Designing an antibody Fv against ATP synthase subunit epsilon

The target was subunit epsilon of the F0F1 ATP synthase, part of the enzyme's central stalk. The binding site spanned several beta strands, neighbouring loops and a helical stretch near the C-terminus.

Target sequence: MKIKIVTPYKIVEFNNAKLIVFKTVEGEMGVLDKRAPIITKLAISDVRIQTEEGEEKLKVIDGFLHCDGNSNVVILTEEVGKPEEFDPHKFRKEE

Starting Fv: VH: QVQLVQSGAEVKKPGASVKVSCKASGYTSTIYLISWVRQAPGQGLEWMGWILIGSGVTSYNQKLQGRVTMTTDTSTSTAYMELRSLRSDDTAVYYCARGRGDDRASFYYWGQGTLVTVSS VL: DIVMTQSPDSLAVSLGERATINCKSSQSLLSYKPKRNLLTWYQQKPGQPPKLLIYWGSRRASGVPDRFSGSGSGTDFTLTISSLQAEDVAVYYCQSGKNFRVTFGQGTKLEIK

This is the structural model for those sequences.
Amino acid sequence: MKIKIVTPYKIVEFNNAKLIVFKTVEGEMGVLDKRAPIITKLAISDVRIQTEEGEEKLKVIDGFLHCDGNSNVVILTEEVGKPEEFDPHKFRKEE
Amino acid sequence: QVQLVQSGAEVKKPGASVKVSCKASGYTSTIYLISWVRQAPGQGLEWMGWILIGSGVTSYNQKLQGRVTMTTDTSTSTAYMELRSLRSDDTAVYYCARGRGDDRASFYYWGQGTLVTVSS
Amino acid sequence: DIVMTQSPDSLAVSLGERATINCKSSQSLLSYKPKRNLLTWYQQKPGQPPKLLIYWGSRRASGVPDRFSGSGSGTDFTLTISSLQAEDVAVYYCQSGKNFRVTFGQGTKLEIK
């Protein structure tokens, strides 16, 4: 499964992901490789991406997740990075 | 190397729809945003929205009141912008524009513009 | 949406003199990691699409003359033309790219005095 996390100024890529776990406004959700197509709105949260090398955790600031059903996942978000790099008081959950 | 070539000028009546095309050339397949920007005669630039090529995710300017739809045809490397329920104040030059892989927020490449005239 | 406000709306400057155009945003345009000012300047001549001059607040695009410079950070930005040339007569726009939602300033018309 290929994952691309896209902001206005960068892309973060994972070319061999097994699972992504993310938070929507409705709750936590996971996508496995070769799943049915889905488009969903993301909350401000940490996404977890499991690869053969281990689990990566990245904070995303709102946005959308699109899974095309052909092992491609695209996340559009305002910001992406390691959770420890974010000031928790600067980023608030959107309603 | 990147070129954006738009469809020709159009004249429409109020209440009609218009669909402007933007054909891209001179690039390899990568994920990028195509934005649409319009400019009424003697006025400033107004961003209409973008579409993410590859996924089809869109974001629109709310001021267009849901009258706009952006689509793509990857087989022809063409993006489309459709504006419905046209009014006389929709008379403008319509541009497609895109950024680079490391800067998608700035418009490095612009189409030549498409004049859409809405008149009774 | 972020509101972009330019000043002045128009100005006239003598050839060879300095032109200064200001742009203010209603919110900080700094990205988080890496920190970049998501602020772009364009030049537009009649009958032409806009041409990118400055990206990330201060970086000149390829082929843009050295007389063009951008400065500022956060919410306050300035485009400076150090020695005005006749071909610099145009309308100049600032643009925010923050929040995946593009907004333009209203434009500044630059004329020869």

Binder residues are marked HC (heavy chain) or LC (light chain), and unmarked residues belong to the target. Numbering is sequential along each chain. Every structure and binding outcome here is a prediction, with no laboratory measurement behind it. Each step mutated the running best and was compared with it.

Step 1. HC L52->D/LC Y32->H changed a CDR-H2 leucine resting on L76 and a CDR-L1 tyrosine that lay against E79, F86, K90 and F91 and hydrogen-bonded to the E85 and D87 backbone. The modelled interface deteriorated sharply, and the pair was dropped. No reliable pose emerged. A charge beside L76 could have been costly, as could a smaller ring lacking tyrosine's hydroxyl.

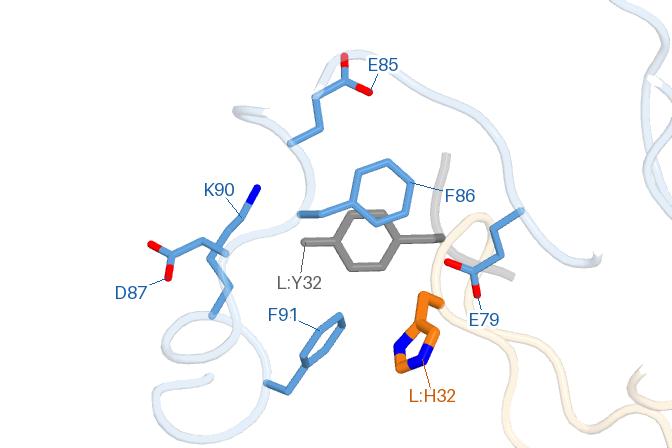
LC Y32->H near E79, F86, K90 and F91, with the old side chain gray, the new one orange and target residues blue. These views use one predicted model apiece and draw its polar contacts as dashes; some don't hold up in repeat predictions, and the text doesn't count them.

Step 2. HC V57->I/LC F100->L involved a CDR-H2 valine touching H66 and a CDR-L3 phenylalanine covering V6, T7, P8, L76 and T77. The pair came out ahead in the prediction and became the running best. HC I57 reached F64 as well as H66, while LC L100 gave up V6 and T7 and picked up E78. LC K98 also formed a salt bridge with E78. Both replacements stayed hydrophobic and may have fitted better, but their contributions could not be separated.

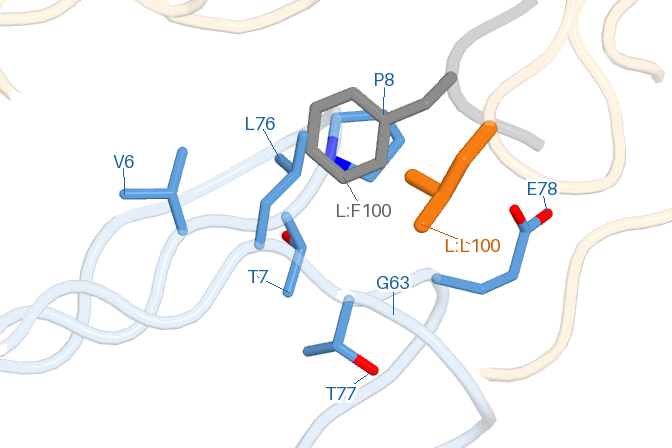
LC F100->L among V6, T7, P8, L76, T77 and E78.

Step 3. HC T30->R/HC I57->N replaced a CDR-H1 threonine that grazed K4 and the isoleucine on F64 and H66. By the model, this variant was far less likely to bind, and it was discarded. Its placement was too uncertain to read contacts from. Arginine might have been repelled by K4, and asparagine was probably a poor partner for the F64 ring.

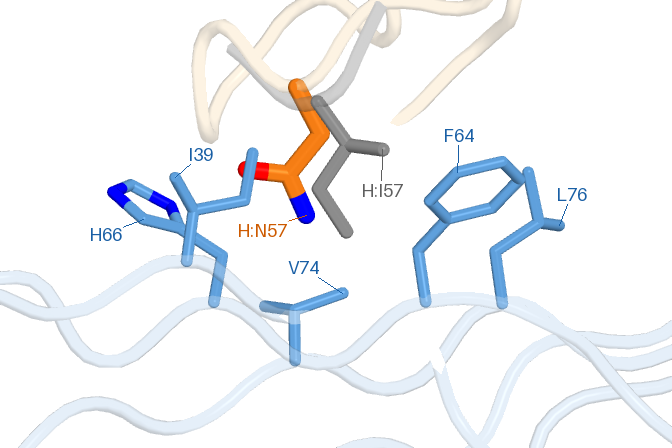
HC I57->N near F64, H66 and L76, with the variant laid onto the earlier design's pose.

Step 4. LC L38->Y mutated a CDR-L1 leucine in contact with Y9. The modelled interface improved, and the tyrosine was carried forward. It settled against P8, plausibly because aromatic rings pack well on proline. Nearby, LC K33 gained contact with E79 and a hydrogen bond to the V80 backbone, though it also approached the like-charged K10. The gain came despite losing the LC K98 salt bridge and hydrogen bonds from HC S55 to H66 and LC S31 to Y9.

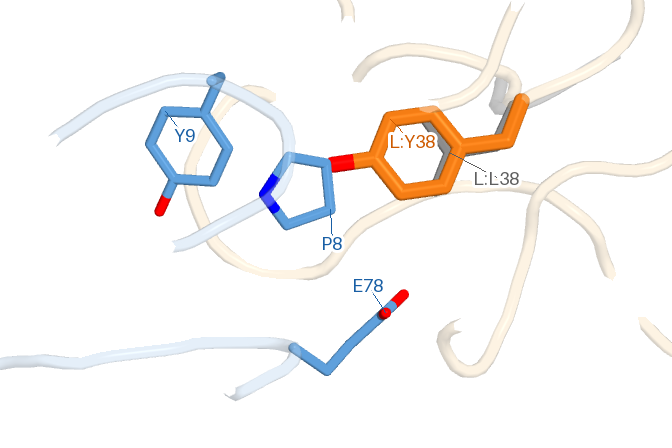
LC L38->Y beside P8, Y9 and E78.

Step 5. HC G101->M/LC L100->Q altered a CDR-H3 glycine at the edge of P8 and Y9, along with the leucine that sat on P8, L76, T77 and E78 and bonded to E78 through its backbone. The combination was predicted to be severely damaging and was not kept. The model could not place it with confidence. Methionine may have crowded the loop, or glutamine may have been too polar between P8 and L76.

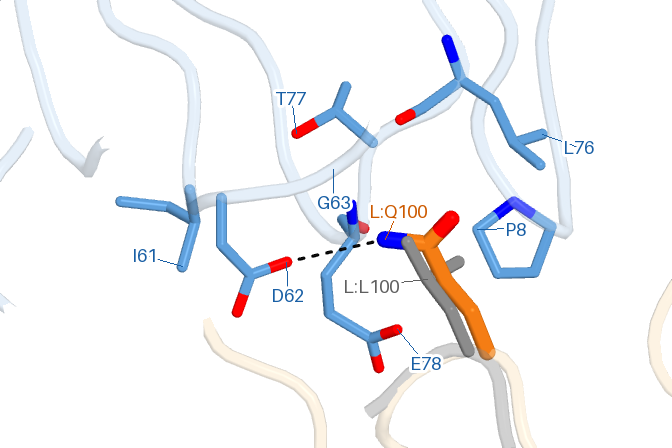
LC L100->Q near P8, L76, T77 and E78.

Step 6. LC L100->Y changed that same leucine on P8, L76, T77 and E78, this time alone. It came out far behind in the prediction, so leucine stayed. The tyrosine hydrogen-bonded to the backbone of V6, T7 and T77, but this position lost E78, and LC Y32 lost its bonds to E79 and D87. Since phenylalanine had been accommodated earlier, the added hydroxyl may have forced a less favorable seating. New hydrogen bonds did not guarantee a better design.

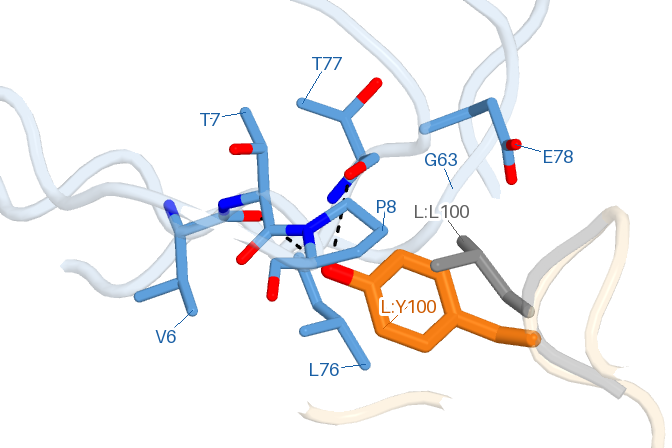
LC L100->Y among V6, T7, P8, L76 and T77.

Step 7. LC Y38->W/LC K98->Y exchanged the tyrosine on P8 and a CDR-L3 lysine that only brushed E78. The modelled interface deteriorated greatly, leaving the running best unchanged. With no dependable pose, the cause remained uncertain. Tryptophan may have been too large beside P8, or removing a positive charge near E78 may have hurt.

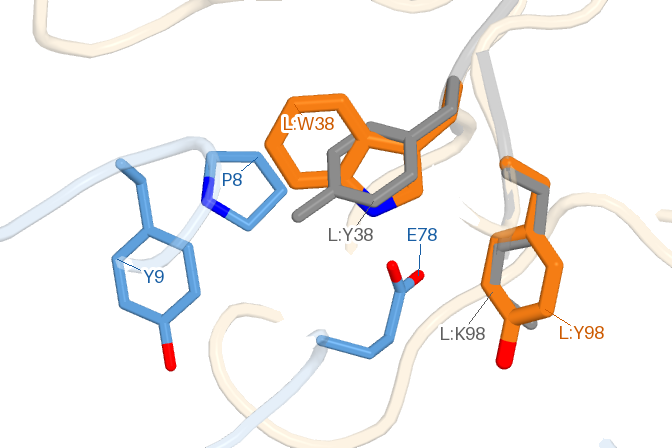
LC Y38->W/LC K98->Y near P8, Y9 and E78, with the variant laid onto the earlier design's pose.

Step 8. LC K33->Y replaced a CDR-L1 lysine that lay near K10, packed against E79 and F86, hydrogen-bonded to E79 and V80, and formed a salt bridge with E85. This made the Fv much less likely to bind, by the model, and lysine was retained. The variant had no convincing pose. Lysine's reach and charge beside the acidic residues apparently mattered more than any repulsion from K10.

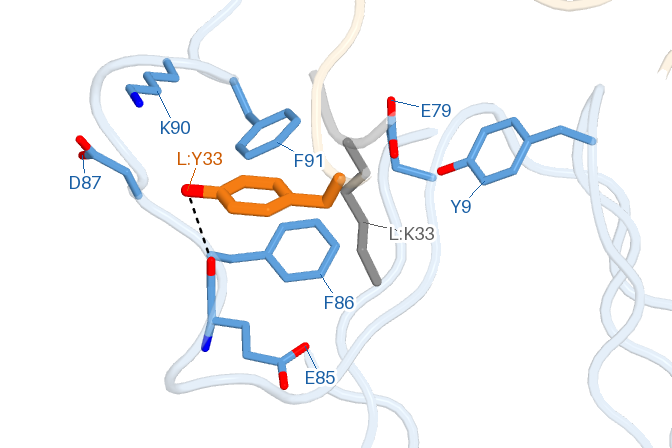
LC K33->Y near E79, E85 and F86.

Step 9. HC G101->N/LC P34->N put asparagines in place of the glycine bordering P8 and Y9 and a CDR-L1 proline resting on Y9. The pair was predicted to be tolerated, with no real gain, and was not adopted. HC N101 stayed peripheral and LC N34 still touched Y9. LC Y32 lost E79, perhaps offset by the return of the HC S55 bond to H66 and the LC K98 salt bridge.

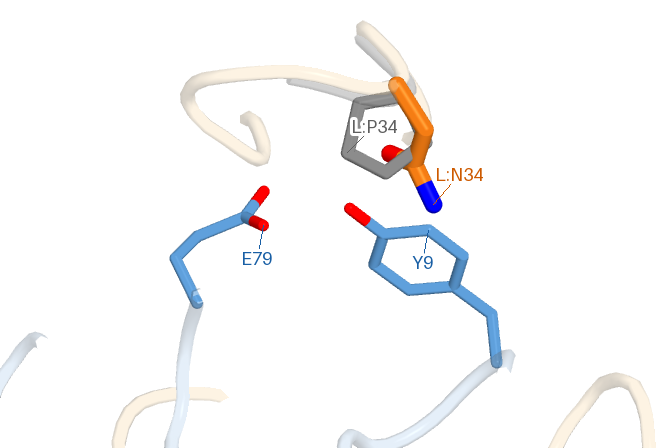
LC P34->N beside Y9 and E79.

Step 10. HC I57->T mutated the isoleucine lying on F64 and H66. In the prediction it fell far behind, and isoleucine remained. No trustworthy pose was found. Threonine is shaped much like the original valine but carries a hydroxyl, which suggests that this patch needed a nonpolar partner. That would also fit the asparagine result in step 3.

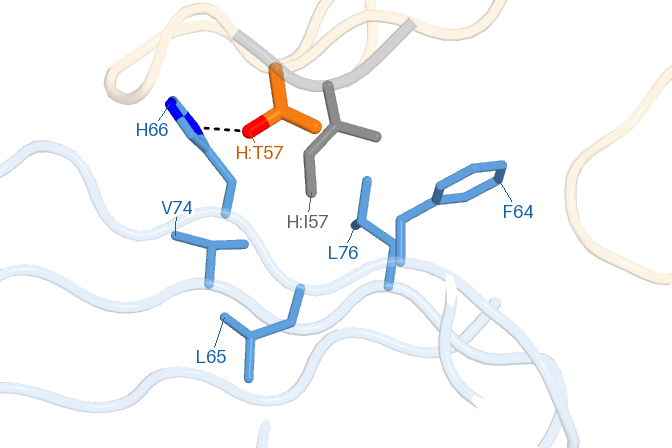
HC I57->T near F64, H66 and L76.

Step 11. HC G54->S/LC P34->T changed a CDR-H2 glycine skimming V74 and the proline on Y9. The modelled interface deteriorated markedly, and both mutations were set aside. The new residues kept their predecessors' contacts. LC S31 gained a hydrogen bond to E79, while LC Y32 and LC K33 lost theirs. A shifted CDR-L1 may have contributed, but step 9 had absorbed part of that loss, so the contacts did not fully explain the drop.

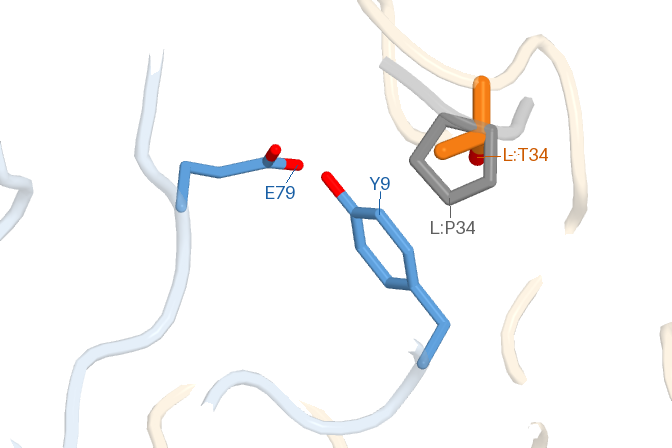
LC P34->T beside Y9 and E79.

Step 12. HC R104->Y/LC Y32->P replaced a CDR-H3 arginine that lay along V6, P8 and I11 and hydrogen-bonded to the T7 and P8 backbone, plus the tyrosine against E79, F86, K90 and F91. The prediction rated the pair highly damaging, and it went no further. The binding pose became unreliable. Two broad sets of contacts were probably disturbed at once, and proline could also have distorted CDR-L1.

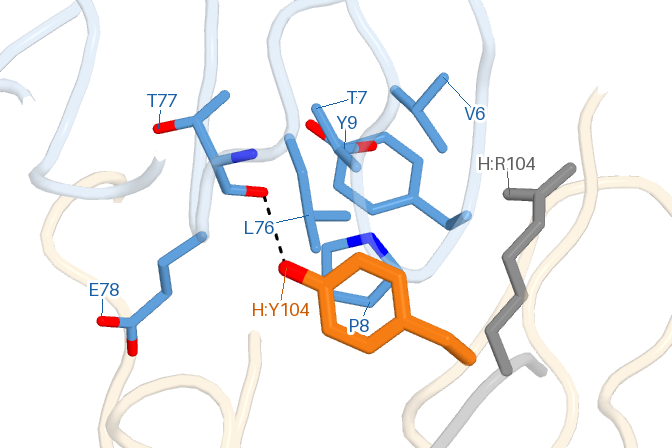
HC R104->Y near V6, T7, P8 and Y9.

Step 13. HC S55->T/HC G56->L altered neighbours in CDR-H2, a serine touching H66 and V74 and a glycine whose backbone hydrogen-bonded to H66. The variant was more likely to bind, by the model, and took over as the running best. HC T55 kept both partners, while HC L56 packed against H66 in place of the hydrogen bond. Extra nonpolar surface around the histidine probably helped, though neither mutation was tested alone.

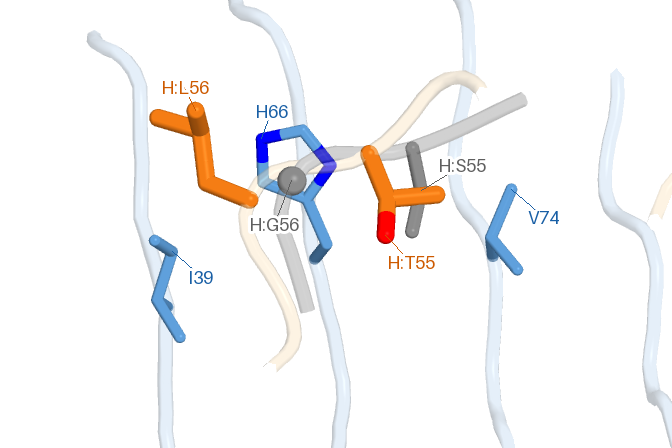
HC S55->T/HC G56->L near I39, H66 and V74.

Step 14. HC I57->L swapped the isoleucine, by now touching F64, H66 and L76, for its isomer. The prediction came out about level, and isoleucine was kept. Leucine held F64 and H66 but not L76, and HC I31 lost V6. Together with the threonine result, this suggested that hydrophobicity mattered more here than exact branching.

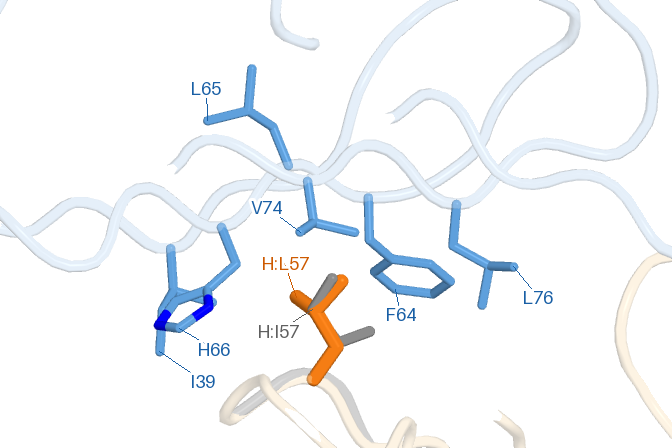
HC I57->L near F64, H66 and L76.

Step 15. HC I31->M/LC S31->K changed a CDR-H1 isoleucine on V6 and V74 and a CDR-L1 serine just touching E79. The pair came out behind in the prediction and was not taken up. Methionine extended to K4 and I11, and lysine touched E78 and formed a salt bridge with E79. However, LC Y32 lost its packing on E79 and F86 and its bond to D87, which may have outweighed those gains.

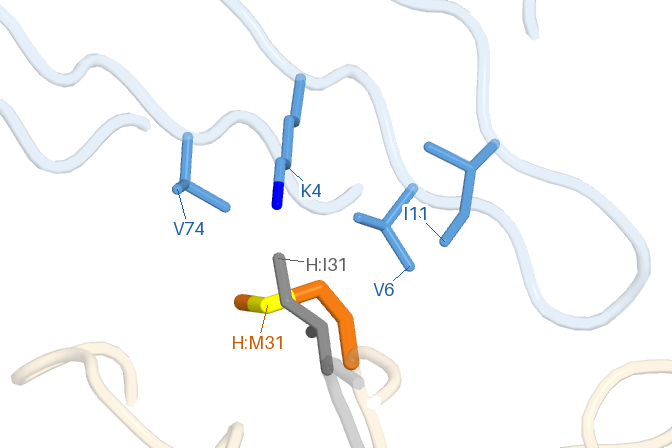
HC I31->M among K4, V6, I11 and V74.

The best design overall came from step 13 and carried HC S55->T/HC G56->L/HC V57->I/LC L38->Y/LC F100->L. It came out far ahead of the starting Fv in the prediction, with a confidently modelled interface.

Final Fv: VH: QVQLVQSGAEVKKPGASVKVSCKASGYTSTIYLISWVRQAPGQGLEWMGWILIGTLITSYNQKLQGRVTMTTDTSTSTAYMELRSLRSDDTAVYYCARGRGDDRASFYYWGQGTLVTVSS VL: DIVMTQSPDSLAVSLGERATINCKSSQSLLSYKPKRNYLTWYQQKPGQPPKLLIYWGSRRASGVPDRFSGSGSGTDFTLTISSLQAEDVAVYYCQSGKNLRVTFGQGTKLEIK

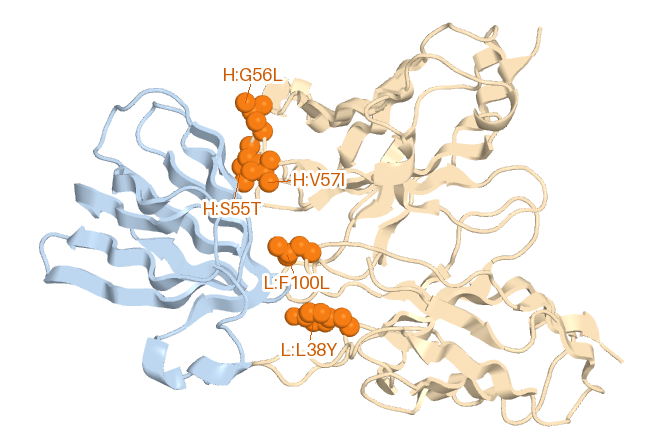
The final complex, with the target pale blue, the binder pale orange and side chains that differ from the start as orange spheres.

For this target, the predictions favor nonpolar cover over the strands. That means isoleucine or leucine at HC 57 against F64 and H66, supported by HC W50 on F64 and L76, HC I31 on V6 and V74, and the HC T55/HC L56 pair around H66. Around P8, they favor leucine at LC 100 and tyrosine at LC 38. HC R104 supplied packing and hydrogen bonds to the backbone there, though it was never changed alone.

Toward the C-terminus, the predictions favor a long, positive side chain at LC 33, where lysine met E85, and keeping LC Y32 against F86, K90 and F91. They argue against polar side chains at HC 57 and LC 100, against tyrosine at LC 33, and against adding contacts at the expense of those CDR-L1 already makes.